# Designing a minibinder for ImmR

The target is the HTH-type transcriptional regulator ImmR from Eubacteriales.

Target sequence: MNFSRRLISLREQAGLTQEQLARKLNISRSALSLWELGKREPNHSTLQLLAKFFNVSIDYLLGNSDNHRTQKENTLEQQWPEGVKVLRRAQTKLTLEKRKKMLRLIEAYIEDEENEAPKNKK

Starting binder sequence: SEDDEDLAELRELIEELERHESNLAREYMRLMRRGGEGDDKAERRLERLIAHLRGMKEILREELAEMRRS

Every structure and every effect on binding described here is computed, not measured.

## The hydrophobic face and its surroundings

Trial 1. True or false: replacing binder His52 with Leu and Leu60 with Tyr weakens predicted binding relative to the reference, the best design so far (here, the starting binder).

Prediction: True, it becomes weaker. His52 lies against target Ala108 and Tyr109 and hydrogen-bonds to Asp112. Leu52 gives up that bond and settles against target Trp80, Leu105, Ile106 and Tyr109. Tyr60 extends beyond target Met102 to Val86, Ala90 and Leu94. Binder Glu9 and Arg48 also lose salt bridges, so the added packing may not repay the lost polar contacts.

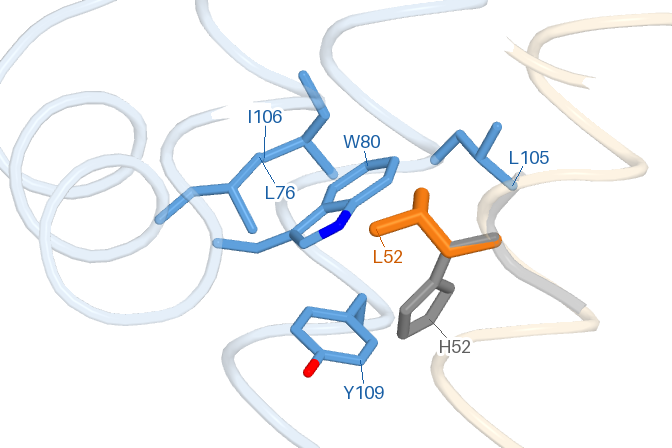
His52 to Leu near target Trp80, Leu105, Ile106 and Tyr109, with the old binder laid onto the new pose (old side chain gray, new one orange, target residues blue). Only one of the repeated predictions is pictured each time, with dashes for its possible hydrogen bonds; only those that persist from model to model count as bonds in the text.

Trial 2. Does the Leu13 to Ser variant retain less predicted affinity than the reference?

Prediction: No, it holds more. Leu13, on the binder's first helix, rests on target Val86 and Ala90. Ser13 still touches Val86 and adds a hydrogen bond to its backbone, while binder Glu16 reaches target Glu82 and binder Leu17 reaches target Leu87. A small polar side chain probably lets this helix sit more snugly. The variant becomes the reference.

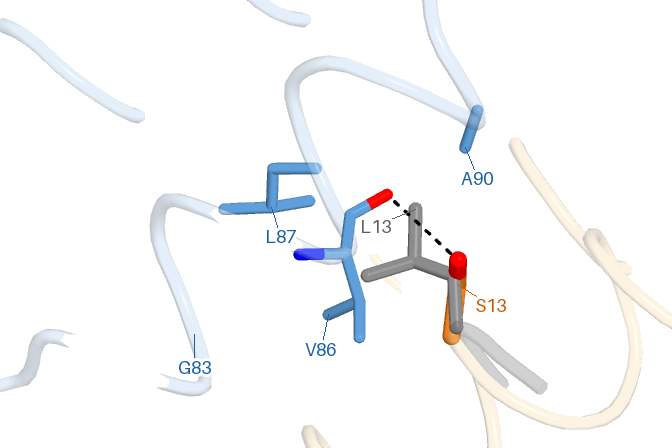
Leu13 to Ser beside target Gly83, Val86, Leu87 and Ala90.

Trial 3. Does Arg30 to Leu weaken or strengthen the modelled association?

Prediction: It does neither. Neither side chain makes a lasting contact with the target, which probably explains the indifference. The reference keeps Arg30.

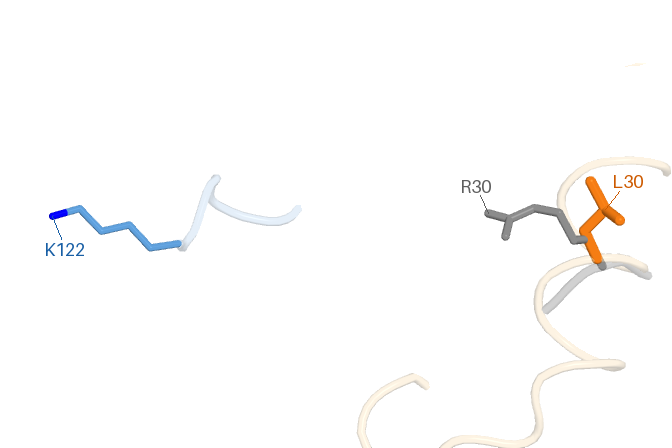
Arg30 to Leu, shown with target Lys122.

## Around target Tyr109, Glu113 and Val86

Trial 4. With Lys41 to Tyr and Leu49 to Arg, is predicted binding better, worse or the same?

Prediction: Worse. Binder Lys41 only grazes target Glu116, whereas Tyr41 hydrogen-bonds to its backbone. Arg49 keeps the leucine's contacts with target Tyr109, Asp112 and Glu113, adding a hydrogen bond to Tyr109 and a salt bridge to Glu113. These gains do not explain the decline, though partly burying a charge can cost more than its new bonds return.

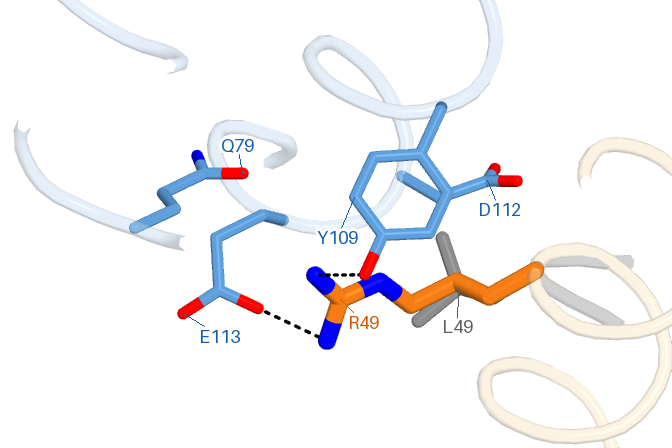
Leu49 to Arg among target Gln79, Tyr109, Asp112 and Glu113.

Trial 5. Are Arg45 to Met and Glu66 to Tyr likely to make the binder stickier?

Prediction: No, likely far less sticky. In the reference, Arg45 pairs with target Glu113 and leans on Glu116, while Glu66, at the other end of the binder's second helix, pairs with target Lys98. Both charges disappear, which may contribute, but the variant has no reliable bound arrangement to inspect.

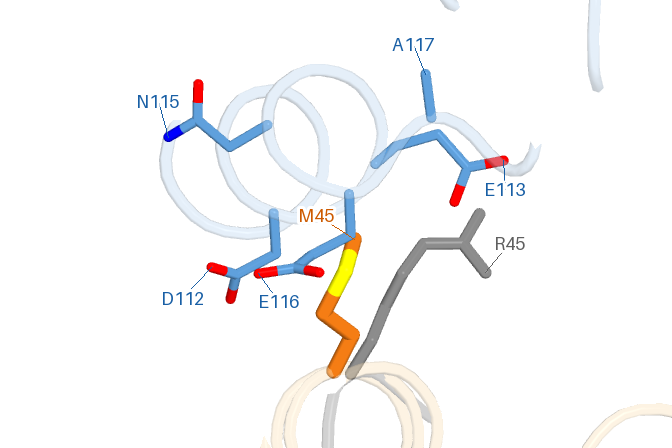
Arg45 to Met near target Asp112, Glu113 and Glu116, with the variant laid onto the earlier design's pose.

Trial 6. Are Arg45 to Lys and Met56 to Trp likely to harm binding?

Prediction: Yes, likely very harmful. Lys45 preserves the salt bridge to target Glu113 but loses Glu116. Met56 nestles among target Met102, Leu105, Ile106 and Tyr109; Trp56 exchanges the last two for Leu76, Trp80 and Leu87. The binder shifts, and its Ser13 leaves target Val86. The bulky ring may force this movement, although the two replacements cannot be separated.

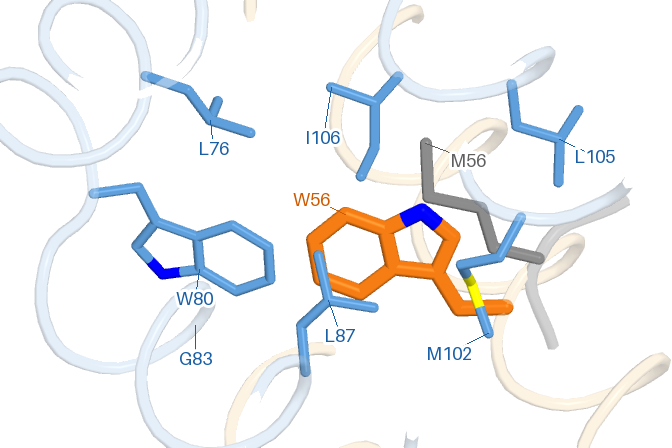
Met56 to Trp among target Leu76, Trp80, Leu87, Met102, Leu105 and Ile106.

Trial 7. True or false: Ser13 to Asp with Arg45 to His makes a weaker predicted binder.

Prediction: True, much weaker. Asp13 gains a salt bridge to target Arg89 but lacks the hydrogen bond to the Val86 backbone. His45 touches target Glu116 without pairing with Glu113. Binder Glu16 also lies close to the like-charged target Glu82. Any of these could outweigh the new bridge.

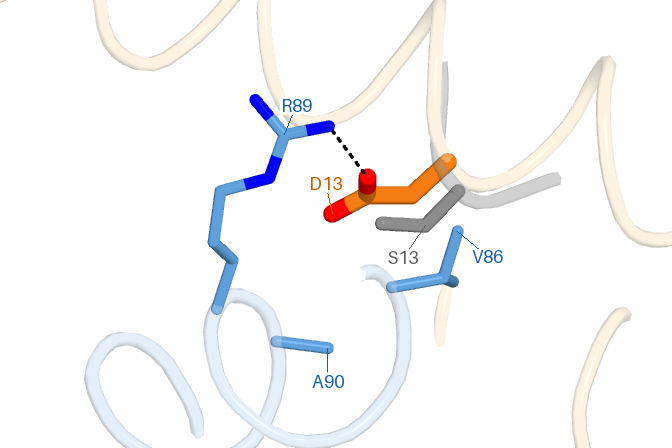
Ser13 to Asp beside target Val86, Arg89 and Ala90.

## The target's lysines and the neighbouring hydrophobic patches

Trial 8. Does the Glu63 to Asp variant retain less predicted affinity than the reference?

Prediction: Yes, far less. Binder Glu63 lies against target Leu94 and Lys98 and forms a salt bridge with the lysine. Asp keeps the charge on a shorter side chain and is less favorable in a helix. No dependable pose emerges, so the cause is uncertain, but keeping the charge is evidently not enough.

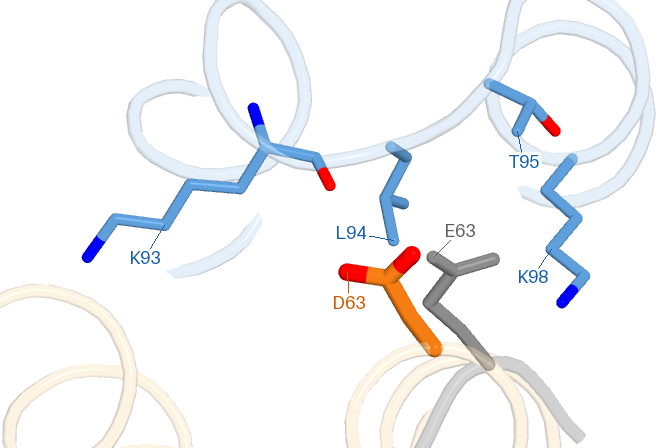
Glu63 to Asp near target Lys93, Leu94, Thr95 and Lys98.

Trial 9. Do Ala42 to Asp and Glu63 to Tyr weaken or strengthen the modelled association?

Prediction: They weaken it greatly. Binder position 42 has no regular target contact before or after. Tyr63 leaves target Lys98 and lies against Lys93 and Leu94, while binder Glu9 loses its salt bridge to target Lys93. The ring may disturb this corner, though Asp42 could also unsettle the binder's helix.

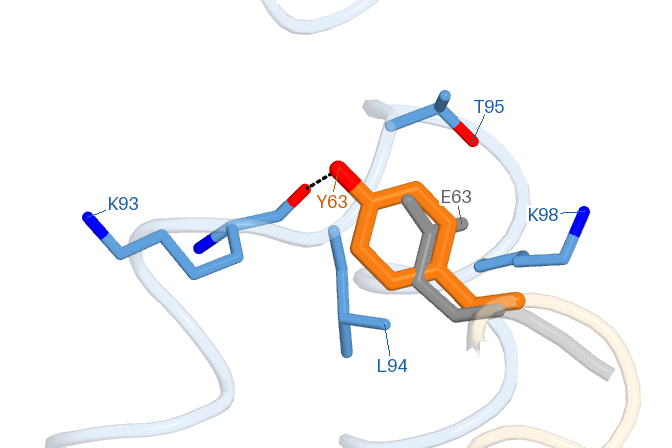
Glu63 to Tyr near target Lys93, Leu94, Thr95 and Lys98.

Trial 10. With Leu17 to Phe and Glu66 to Asp, is predicted binding better, worse or the same?

Prediction: Worse. Phe17 keeps the leucine's contacts with target Trp80 and Leu87 and adds Val86. Asp66 preserves the salt bridge to target Lys98. Neither position loses a partner, so the contacts leave the decline unexplained.

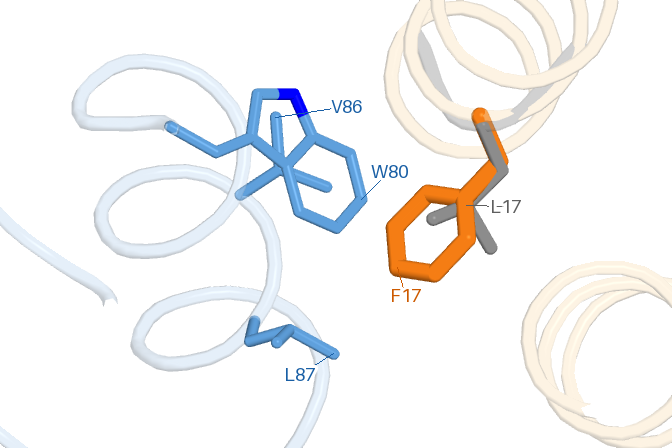
Leu17 to Phe beside target Trp80, Val86 and Leu87.

Trial 11. Are Ala42 to Trp and Glu63 to Ile likely to make the binder stickier?

Prediction: No, likely far less sticky. Trp adds bulk where Ala42 has no steady partner, and Ile puts a branched hydrocarbon where Glu63 meets target Leu94 and Lys98. The variant cannot be placed on the target with confidence, and neither replacement can be singled out.

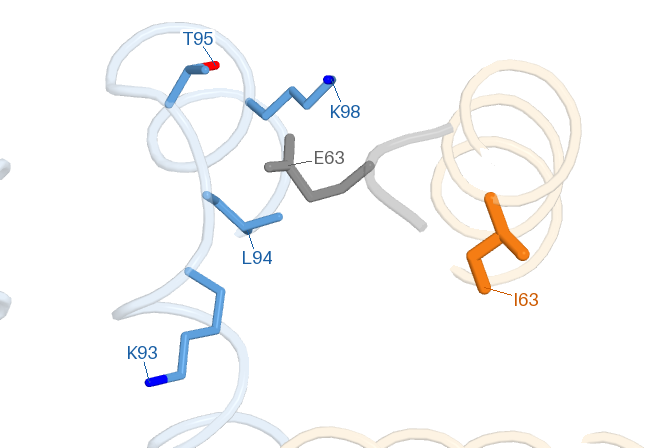
Glu63 to Ile near target Lys93, Leu94 and Lys98, with the variant laid onto the earlier design's pose.

Trial 12. Are Glu9 to Arg and His52 to Met likely to harm binding?

Prediction: Yes, likely very harmful. Glu9 pairs with target Lys93, whereas Arg9 brings positive charge near both Lys93 and Arg89. Met52 loses the hydrogen bond to target Asp112 and reaches Leu76, Leu105 and Ile106 while still touching Tyr109. The binder shifts, and its Ser13 leaves target Val86. Repulsion and the missing bond are both plausible causes.

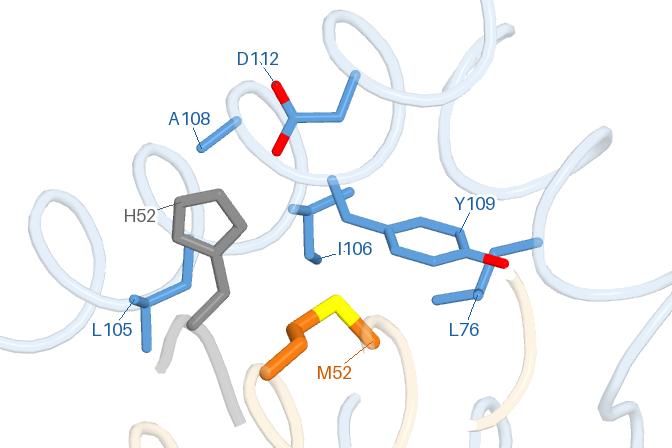
His52 to Met among target Leu76, Leu105, Ile106, Tyr109 and Asp112.

Trial 13. True or false: Glu66 to Phe makes a weaker predicted binder.

Prediction: True, it becomes weaker. The salt bridge to target Lys98 goes, and the ring finds no lasting partner. Binder Ser13 and Glu16 also lose their hydrogen bonds to target Val86 and Trp80. This lone replacement suggests that the charge pair helps hold the binder in place.

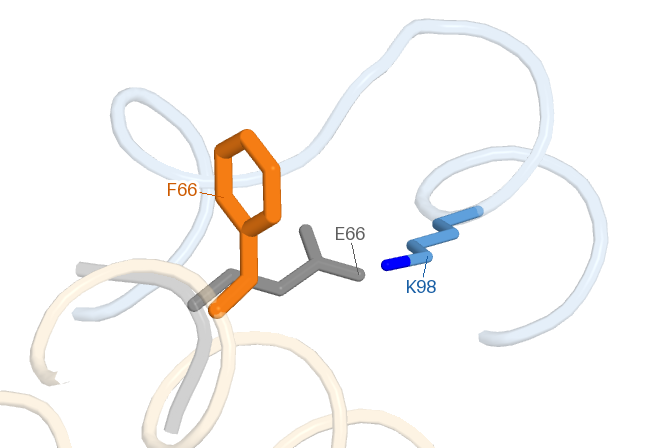
Glu66 to Phe, shown with target Lys98.

Trial 14. Does the Ile59 to Leu variant retain less predicted affinity than the reference?

Prediction: Yes, it retains less. Binder Ile59 touches target Leu94, Lys98, Lys101 and Met102; Leu59 keeps only the last two. Binder Leu60 picks up target Ala90 and Leu94, apparently without making up the difference. Ile and Leu are the same size, so shape probably matters here.

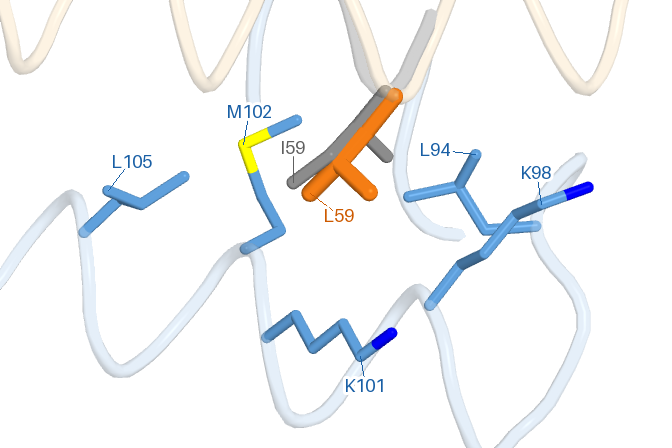
Ile59 to Leu among target Leu94, Lys98, Lys101, Met102 and Leu105.

## Along both binder helices

Trial 15. Does Ser13 to Phe weaken or strengthen the modelled association?

Prediction: It weakens it. Phe13 spreads over target Val86, Arg89 and Ala90 but cannot make serine's hydrogen bond to the Val86 backbone. Binder Leu17 also loses target Leu87. As with the original Leu13, a large hydrophobic group may keep the helix from settling closely.

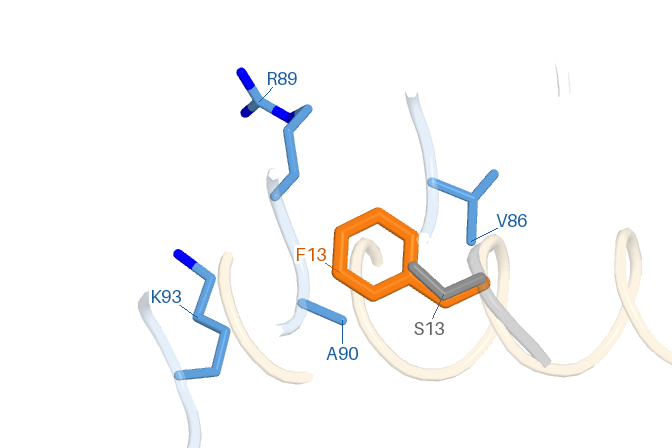
Ser13 to Phe beside target Val86, Arg89, Ala90 and Lys93.

Trial 16. With Leu49 to Ile, is predicted binding better, worse or the same?

Prediction: About the same. Ile49 touches target Tyr109, Asp112 and Glu113 just as leucine does, and binder His20 gains packing against target Tyr109. This site seems to accept either branched shape. The reference keeps Leu49.

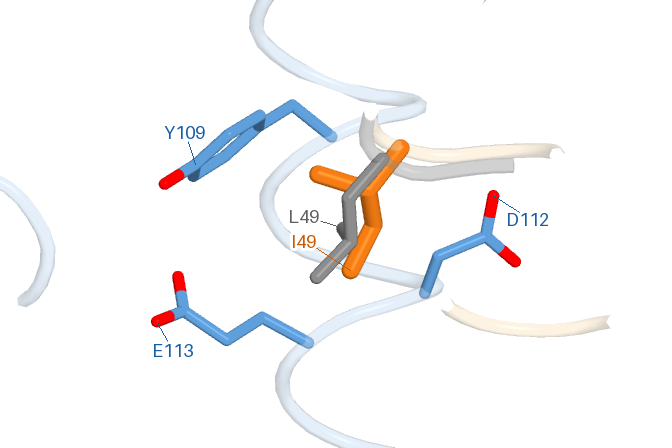
Leu49 to Ile beside target Tyr109, Asp112 and Glu113.

Trial 17. Are Glu9 to Thr and Glu63 to Ser likely to make the binder stickier?

Prediction: Yes, likely stickier. Thr9 trades the salt bridge to target Lys93 for packing against Arg89 and Lys93. Ser63 gives up the bridge to target Lys98 and only brushes it and Leu94. Binder Arg45 gains a hydrogen bond to the target's Asp112 backbone, but that also appears in weaker variants, so the contacts do not clearly explain the gain.

Neither replacement can take the credit alone. Since both bridges are dispensable here, losing the Lys98 pairing seems insufficient to explain the earlier results at position 63. Both replacements enter the reference.

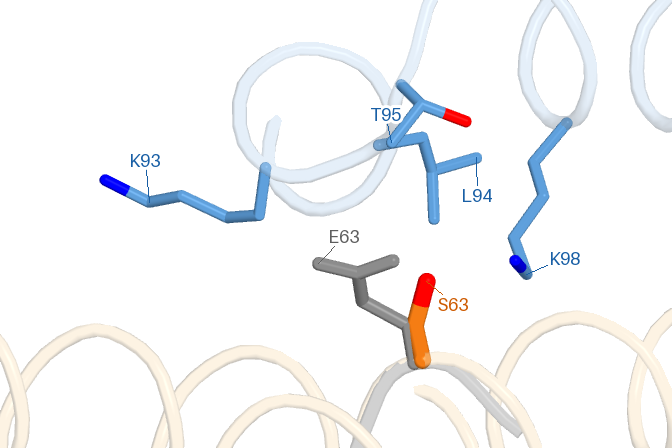
Glu63 to Ser near target Lys93, Leu94, Thr95 and Lys98.

Trial 18. Is Leu49 to Tyr likely to harm binding?

Prediction: Yes, likely very harmful. Tyr49 keeps target Tyr109 but loses Asp112 and Glu113. On the other helix, binder Ser13 leaves target Val86 and binder Glu16 loses its hydrogen bond to target Trp80. The ring probably fits poorly where Leu and Ile both sit well.

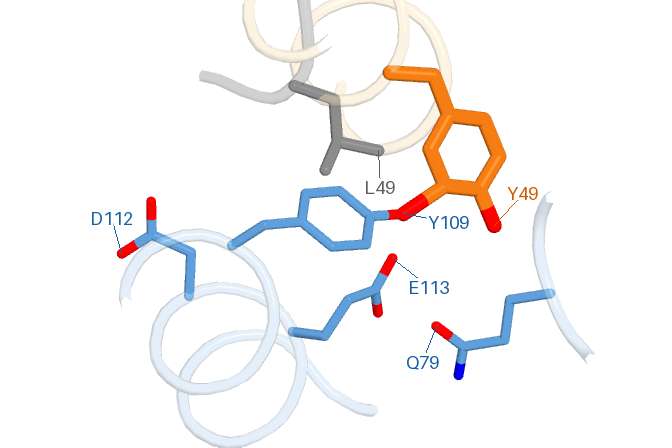
Leu49 to Tyr among target Gln79, Tyr109, Asp112 and Glu113.

Trial 19. True or false: Ile59 to Tyr makes a weaker predicted binder.

Prediction: True, much weaker. In this reference, Ile59 fits against target Lys98, Lys101 and Met102. With Tyr there is no trustworthy pose to examine, but the result, like that for Leu59, suggests a site particular about shape.

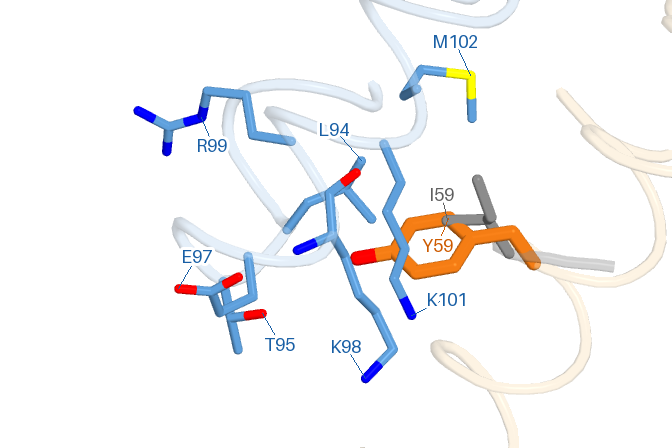
Ile59 to Tyr near target Leu94, Lys98, Lys101 and Met102, with the variant laid onto the earlier design's pose.

## What ImmR wants from a binder

The best design comes from trial 17 and carries Glu9 to Thr, Leu13 to Ser and Glu63 to Ser. Its interface is modelled with confidence, and its predicted binding is far better than that of the starting binder.

Final binder sequence: SEDDEDLATLRESIEELERHESNLAREYMRLMRRGGEGDDKAERRLERLIAHLRGMKEILRESLAEMRRS

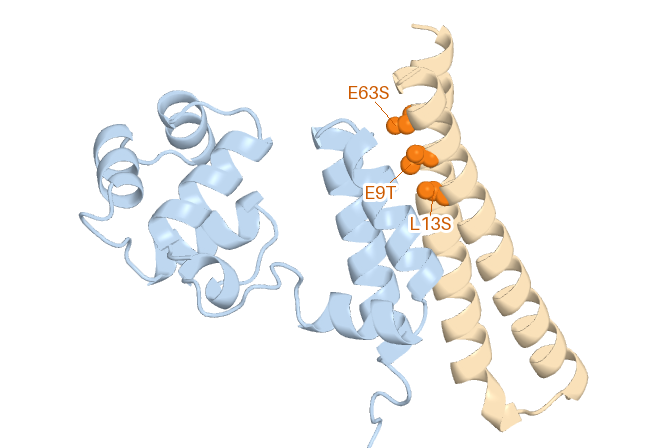
The whole final complex, with the target pale blue, the binder pale orange and the side chains that differ from the start as orange spheres.

The predictions favor a hydrophobic centre of medium-sized side chains. Binder Leu17, Leu53, Met56 and Leu60 cover target Trp80, Leu87, Met102, Leu105, Ile106 and Tyr109. Single replacements support Ile at binder position 59, against target Lys98, Lys101 and Met102, and Leu or Ile at 49, against target Tyr109.

Around that centre, they favor a small hydrogen-bonding Ser at binder position 13, against target Val86, and Glu at 66, paired with target Lys98. Thr9 and Ser63 are favored as a pair. Binder Arg45, Arg48 and His52 engage target Asp112 and Glu113. Every variant replacing Arg45 or His52 fares worse, though each also carries a second replacement.

The predictions argue against aromatic rings at binder positions 13, 49, 59 and 66, and against Asp at 63. More tentatively, they discourage Trp at 56 and positive charge at 9, facing target Arg89 and Lys93. Extra contacts alone are a poor guide, since several variants gain them and are still predicted to bind less well.